The starting design is an antibody Fv modelled against a DNA-binding Xre family transcriptional regulator from an unclassified Paenibacillus. All structures and binding outcomes here come from computer prediction, and none has been measured in an assay.

Target: MLVWMLRQVMASRGIWSGAALARLLKEKAGYSLSAPSISALLSGQPRQMKAETLDALCTALECTPNDLWVFTPDSHIAEGGN

Starting design: VH: QVQLQESGPGLVKPSETLSLTCTVSGGSVSSDKYLWGWIRQPPGKGLEWIGSIGSEGWGLYNPSLKSRVTISVDTSKNQFSLKMNSMTAADTAVYYCARLQLYRIPFARLNFSLYFDYWGQGTLVTVSS VL: QSALTQPPSVSGAPGQRVAISCTGSSANIADGYAVHWYQQLPRTAPKLLIYGSNKRPSGVPDRFSGSQSGTSASLVITGLQPEDEADYFCQSLLYFLLLQVFGTGTKVTVL

A model of the two together, with the target as the first chain:
Amino acid sequence: MLVWMLRQVMASRGIWSGAALARLLKEKAGYSLSAPSISALLSGQPRQMKAETLDALCTALECTPNDLWVFTPDSHIAEGGN
Amino acid sequence: QVQLQESGPGLVKPSETLSLTCTVSGGSVSSDKYLWGWIRQPPGKGLEWIGSIGSEGWGLYNPSLKSRVTISVDTSKNQFSLKMNSMTAADTAVYYCARLQLYRIPFARLNFSLYFDYWGQGTLVTVSS
Amino acid sequence: QSALTQPPSVSGAPGQRVAISCTGSSANIADGYAVHWYQQLPRTAPKLLIYGSNKRPSGVPDRFSGSQSGTSASLVITGLQPEDEADYFCQSLLYFLLLQVFGTGTKVTVL
Repeated sequence: MLVWMLRQVMASRGIWSGAALARLLKEKAGYSLSAPSISALLSGQPRQMKAETLDALCTALECTPNDLWVFTPDSHIAEGGN
Repeated sequence: QVQLQESGPGLVKPSETLSLTCTVSGGSVSSDKYLWGWIRQPPGKGLEWIGSIGSEGWGLYNPSLKSRVTISVDTSKNQFSLKMNSMTAADTAVYYCARLQLYRIPFARLNFSLYFDYWGQGTLVTVSS
Repeated sequence: QSALTQPPSVSGAPGQRVAISCTGSSANIADGYAVHWYQQLPRTAPKLLIYGSNKRPSGVPDRFSGSQSGTSASLVITGLQPEDEADYFCQSLLYFLLLQVFGTGTKVTVL
């Protein structure tokens, strides 16, 4: 099962808002996402993502794709809240 | 320093909705550095986390309560609020609001924790017919 | 549902040492996680006592100390004083779910 960990990775970088993420994406990755797009990433697990969006997130948050989409065997993980 | 103060009714009838407000002074609920949480304590028992909220899109809830709980923020009044539906006698407790602070775990790449650094004084809510 | 287990009570005479255990699982008290402690004096709100497993906020006496190893954490009170009579709770974050977990609580009695 894949678990979407964007909020955890943001929090580990001291980022607790979509506006702060948008600012970091522009500053670190030169990448602009609309406020609705950022809100969607924060509110639920995406079904798909452009490679350039994933690259920009990893660049801005100084993480890897595996940090954002964690694969976990199904035996122990309840679906996260939202 | 940051101070938190709960307000709301002390008595709620069974099946009705609890509505509590936490007023924050000496800080801002719209800060991107903190989360704002609700915790309860039944008389003579332990602490139970209800949920937490950030400035945007960051509502987190105890799964056992999630179906009945809504936490919201009013930035214009510097407040955050708790609504809990379908109250029963088992929900009689002291309700606290608190601020959550990030703790960065040394030498961990991404791991962190959250702790409650400032608490309100608490308000007793009794559910009684 | 994951709880942190604490002894229901511990006691000691003034000046003695007491220790409070907080036992969890690899999901909440393992290497790479932290445990926080709260003191709740009678009829008052909880107050942060220890954060990050072993750090004292300003105003907390150095007779309070914390440690963590494996799936367990410990709060130690040395030089026990009458005003230390209170309930003590540990707390951690279940990182994967962002779920806050409190311990079952320990009543410290000063004899």

Numbering runs sequentially along each chain. Binder residues are marked VH or VL, and unmarked residues belong to the target.

The Fv sits along the target helix carrying Q8 and S12. From CDR-H3, VH L110 and VH F112 lie against this helix, while VH R109 forms a salt bridge with D67. VH L35, VH W58, VH L102 and VH L114 gather around W16 in the following loop, and VH D32 pairs with R23. CDR-L3 covers V3, M5 and Q8. This design is the initial parent sequence, the best so far against which a variant is judged.

What does VH D32I do in CDR-H1?

Prediction: The effect is neutral. Isoleucine gives up the salt bridge with R23 and only grazes G14 and W16, while VL F96 loses contact with V70. That charge pair appears dispensable in this pose.

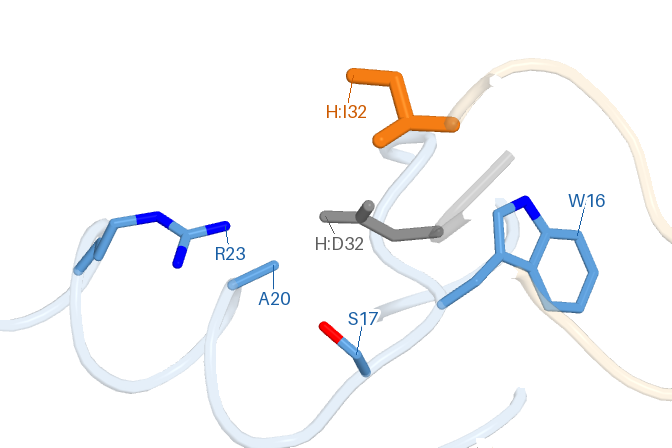
VH D32I near W16 and R23, with the old side chain in gray, the new one in orange and target residues in blue. Each close-up shows one of several predicted models, with close polar atoms joined by dashes; only those that persist from model to model count as bonds in the text.

How does VH W58L fare in CDR-H2?

Prediction: Little changes. Tryptophan lies against R7, M10 and W16, whereas the smaller leucine reaches only R7. The large ring may contribute less than its contacts suggest.

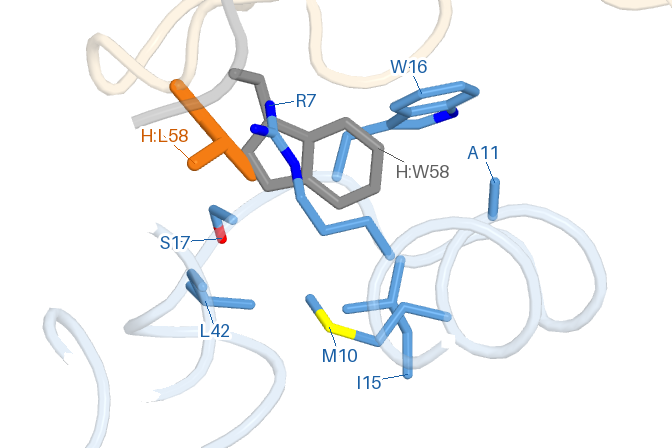
VH W58L with R7, M10 and W16.

What about a polar residue there, VH W58Q?

Prediction: This variant also comes out level. Glutamine rests against W16 and S17, leaving R7 and M10. VL Y95 gains a backbone hydrogen bond to Q8, and VL F96 loses V3. The position evidently does not require a hydrophobic side chain.

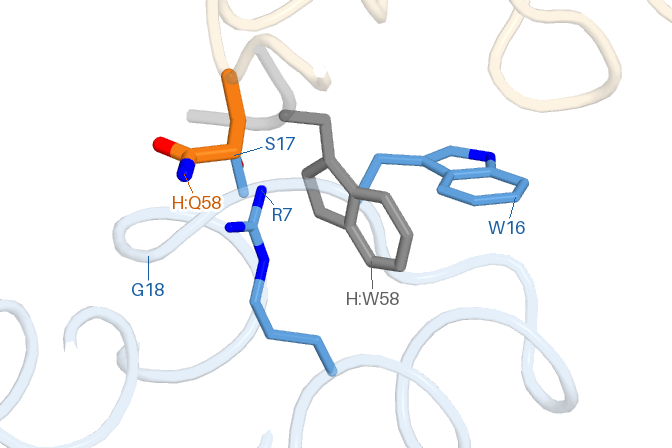
VH W58Q with R7, W16 and S17, the old binder laid onto the new pose.

What happens with VH R109I in CDR-H3?

Prediction: There is no appreciable effect. The salt bridge to D67 gives way to a backbone hydrogen bond with R13. VH R104 comes close to the like-charged R13, and some packing against V3, Q8 and S12 goes. The contacts do not explain why these losses cost so little.

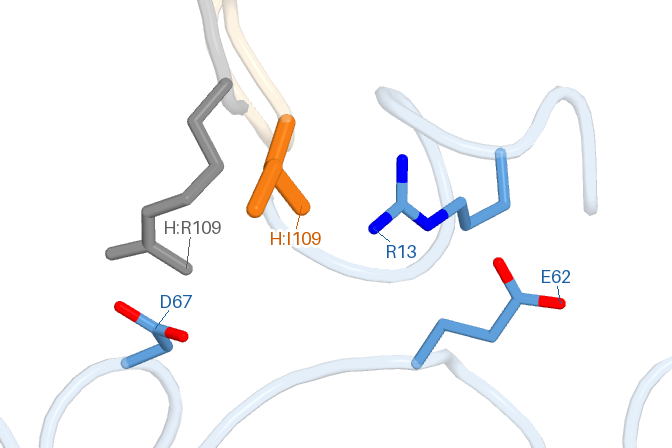
VH R109I with R13, E62 and D67.

How does VL Y95I play out in CDR-L3?

Prediction: It matches the parent sequence. Tyrosine covers M5 and Q8, while isoleucine just brushes Q8. VL L97 picks up G80, and VH L110 loses S12. The aromatic ring seems optional.

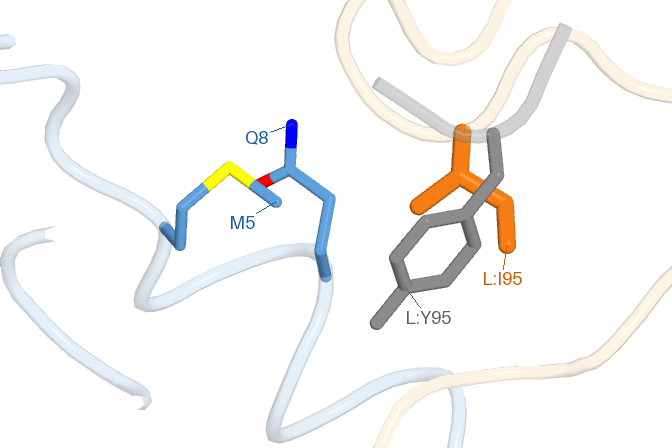
VL Y95I with M5 and Q8.

And if VL Y95I is paired with VH R109F?

Prediction: The net effect is neutral. Phenylalanine trades the salt bridge for packing against R13, C63 and D67, and VL I95 again makes only glancing contact with Q8. VH L110 lets go of S12 and D67, so the new packing may simply offset what is lost.

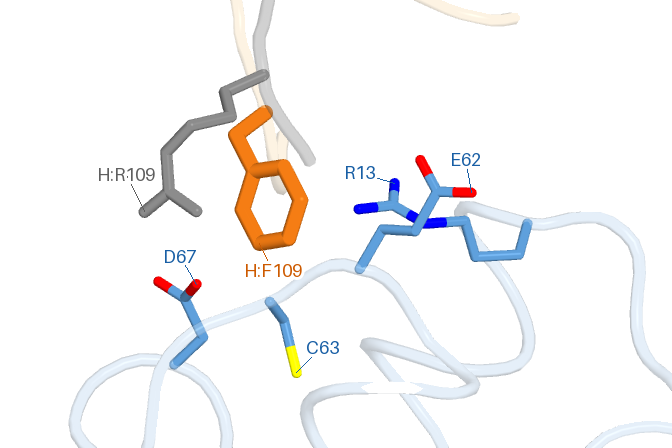
VH R109F with R13, C63 and D67.

What follows from VH L110I with VH F112T, both in CDR-H3?

Prediction: The effect is negative, and the variant cannot be placed reliably on the target. In the parent sequence, VH L110 contacts V9, S12 and D67, and VH F112 covers Q8, A11 and S12. Beta-branched replacements, one much smaller and polar, may fit this helix face poorly, but neither mutation can be blamed individually.

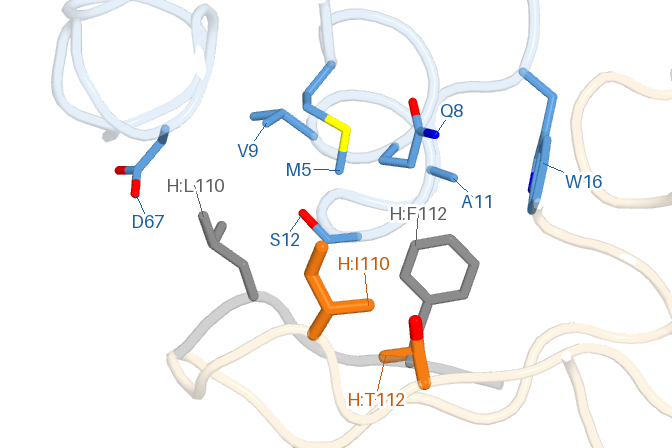
VH L110I and VH F112T with Q8, V9, S12 and D67, the variant laid onto the earlier design's pose.

What does VH W58G do back in CDR-H2?

Prediction: The effect is positive, and this becomes the parent sequence. Glycine replaces the ring's packing with a backbone hydrogen bond to R7, and the pose shifts. VH E56 now forms a salt bridge with R23, while VH L60 and VH F112 meet W16. VH L102 leaves W16, and contacts with V3 and V9 are lost. Since leucine and glutamine were neutral, the gain may depend on removing the side chain entirely, or on glycine's backbone freedom.

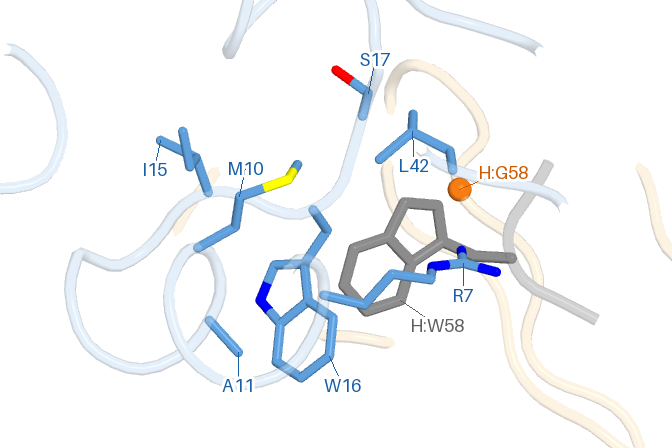
VH W58G with R7, M10 and W16.

How do VH N111G in CDR-H3 and VL Y95R in CDR-L3 work together?

Prediction: The pair has a positive effect, and both are carried forward. Neither residue at VH 111 steadily touches the target. Arginine at VL 95 only skims Q8, giving up tyrosine's packing and backbone hydrogen bond, and VH F112 leaves W16. These contacts do not account for the gain, and the credit cannot be assigned to either mutation.

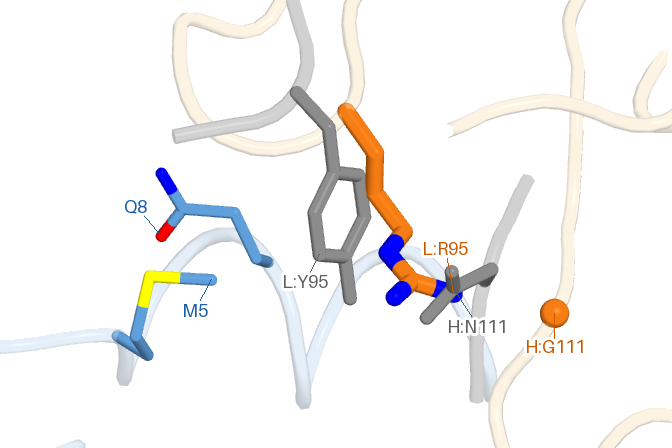
VH N111G and VL Y95R with M5 and Q8.

What comes of combining VH L35M in CDR-H1 with VH R109V?

Prediction: The effect is strongly negative. Methionine still rests on W16. Valine exchanges the D67 salt bridge for packing on V9, C63 and D67 and a backbone hydrogen bond to S12. VH L110 loses D67 and gains Q8, and VH R104 approaches R13, bringing positive charges together. Earlier replacements of VH R109 were tolerated, so the cause could be the methionine, valine in particular, or greater reliance on the salt bridge in the current design.

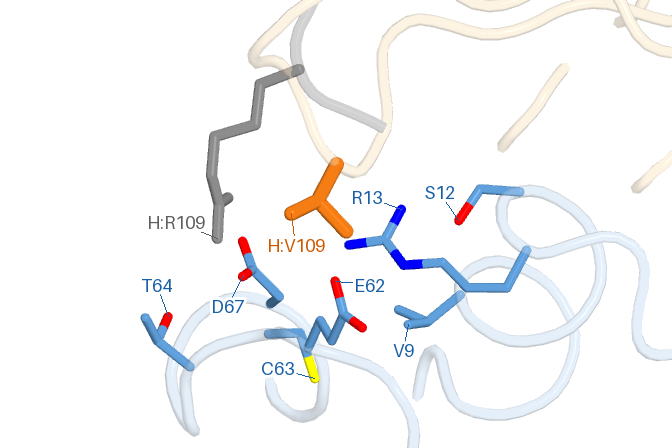
VH R109V with V9, R13, C63 and D67.

What is the effect of VH G59E in CDR-H2?

Prediction: It is positive, and the mutation joins the parent sequence. Glutamate keeps glycine's backbone hydrogen bond to R7, and VL R95 gains one to Q8. The acidic side chain forms no salt bridge with the target. It might help by steadying the loop or complementing the target's positive charge, though the contacts establish neither.

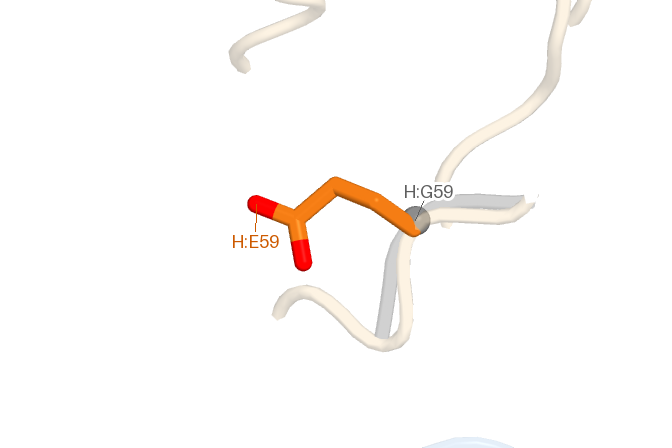
Close-up of VH G59E, with no target residue near enough to be drawn.

How do VH P106R and VH A108I affect the CDR-H3 loop?

Prediction: They leave the design about where it was. Neither position holds a lasting contact before or after, which may be why larger side chains fit. VH L110 swaps S12 for V9, and VL R95 loses its hydrogen bond to Q8.

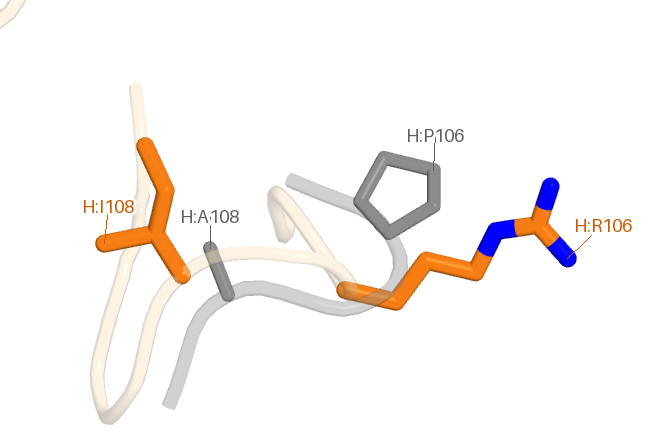
Close-up of VH P106R and VH A108I, with no target residue near enough to be drawn.

What about VL Y33L in CDR-L1?

Prediction: No real difference emerges. Neither tyrosine nor leucine engages the target consistently. VH R104 gains a hydrogen bond to the backbone of R13, without evident benefit.

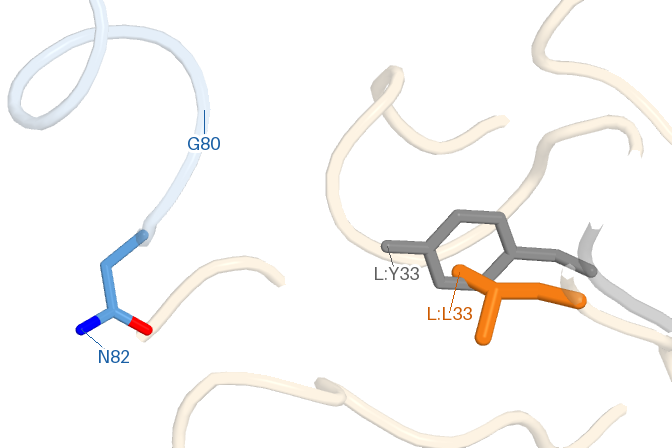
VL Y33L with G80 and N82.

How does VL F96M fare in CDR-L3?

Prediction: The outcome is neutral. Methionine preserves both the packing on V3 and M5 and the backbone hydrogen bond to Q8. This hydrophobic patch seems to accept a flexible nonpolar chain as readily as a ring.

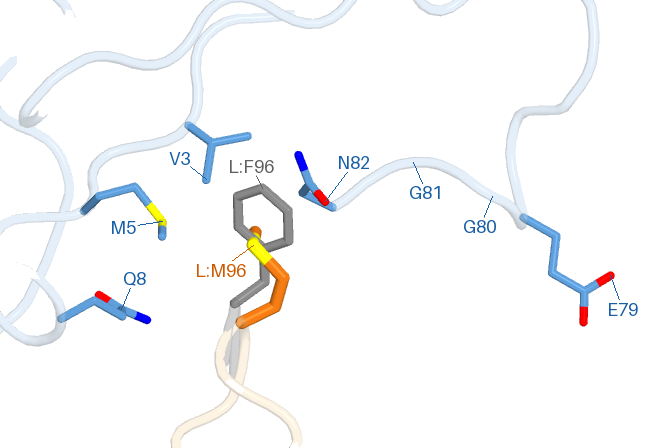
VL F96M with V3, M5 and Q8.

What happens when VH E56W in CDR-H2 accompanies VL A27S in CDR-L1?

Prediction: A large negative effect results. Tryptophan lies against G18 and A19 instead of pairing with R23, and VH E59 loses its hydrogen bond to R7. VH D32 takes up the R23 salt bridge, and packing on V9 and V70 returns, without rescuing the variant. VL 27 has no stable contact either way, so disruption of CDR-H2 is the likelier cause, although it is not isolated.

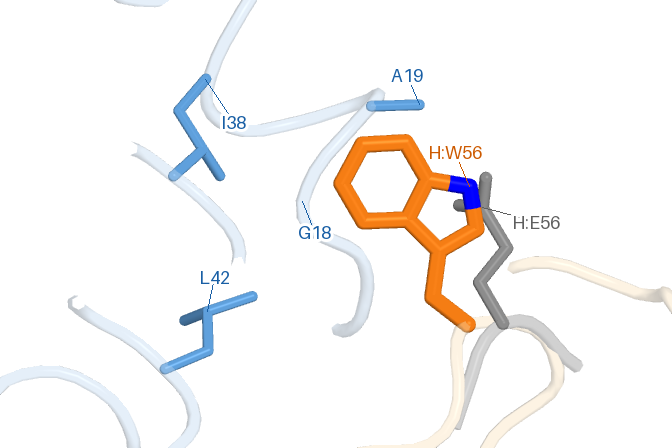
VH E56W with G18 and A19, the old binder laid onto the new pose.

What do VH L35F in CDR-H1 and VL L98R in CDR-L3 do together?

Prediction: The effect is sharply negative, and no trustworthy pose emerges. In the parent sequence, VH L35 sits against W16 and VL L98 against R7 and Q8. Phenylalanine could crowd W16, and arginine could be repelled by R7. Either or both may be responsible.

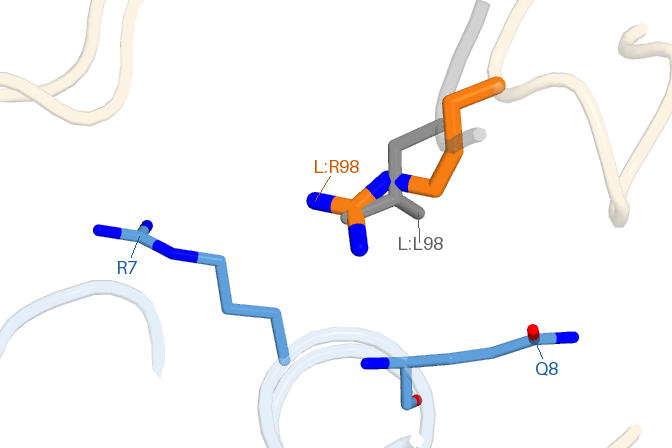
VL L98R with R7 and Q8.

The best design overall carries VH W58G, VH G59E, VH N111G and VL Y95R. It is predicted to be far better than the start, with moderate confidence in its interface.

Final design: VH: QVQLQESGPGLVKPSETLSLTCTVSGGSVSSDKYLWGWIRQPPGKGLEWIGSIGSEGGELYNPSLKSRVTISVDTSKNQFSLKMNSMTAADTAVYYCARLQLYRIPFARLGFSLYFDYWGQGTLVTVSS VL: QSALTQPPSVSGAPGQRVAISCTGSSANIADGYAVHWYQQLPRTAPKLLIYGSNKRPSGVPDRFSGSQSGTSASLVITGLQPEDEADYFCQSLLRFLLLQVFGTGTKVTVL

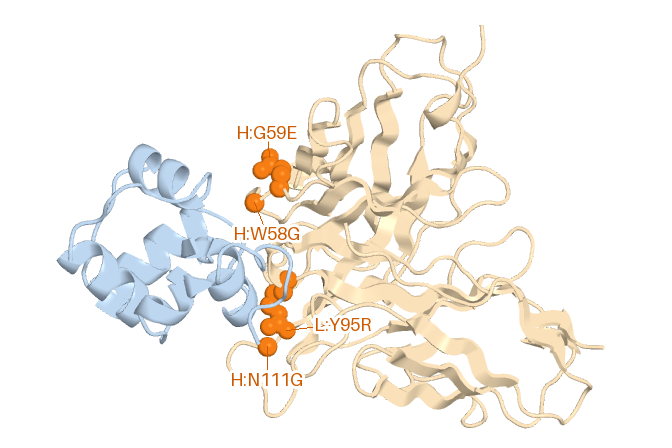
The whole final complex, with the target in pale blue, the binder in pale orange and side chains that differ from the start as orange spheres.

For this target, the predictions favor hydrophobic cover over the helix and W16. VH L110 and VH F112 lie along the helix, VL L98 meets R7 and Q8, and VH L35, VH L60 and VH L114 surround W16. VL 96 can be phenylalanine or methionine against V3 and M5, with its backbone bonding to Q8.

In CDR-H2, they favor glycine at VH 58 and glutamate at VH 59, whose backbone bonds to R7. Salt bridges flank the interface, VH E56 with R23 and VH R109 with D67, though the latter was replaceable in the starting design. VH G111 and VL R95 are supported only as a pair.

The changes to avoid all come from paired mutations, so each remains a suspect: beta-branched residues at VH 110 and VH 112, methionine or phenylalanine at VH 35, valine at VH 109, tryptophan at VH 56, and a positive charge at VL 98 beside R7.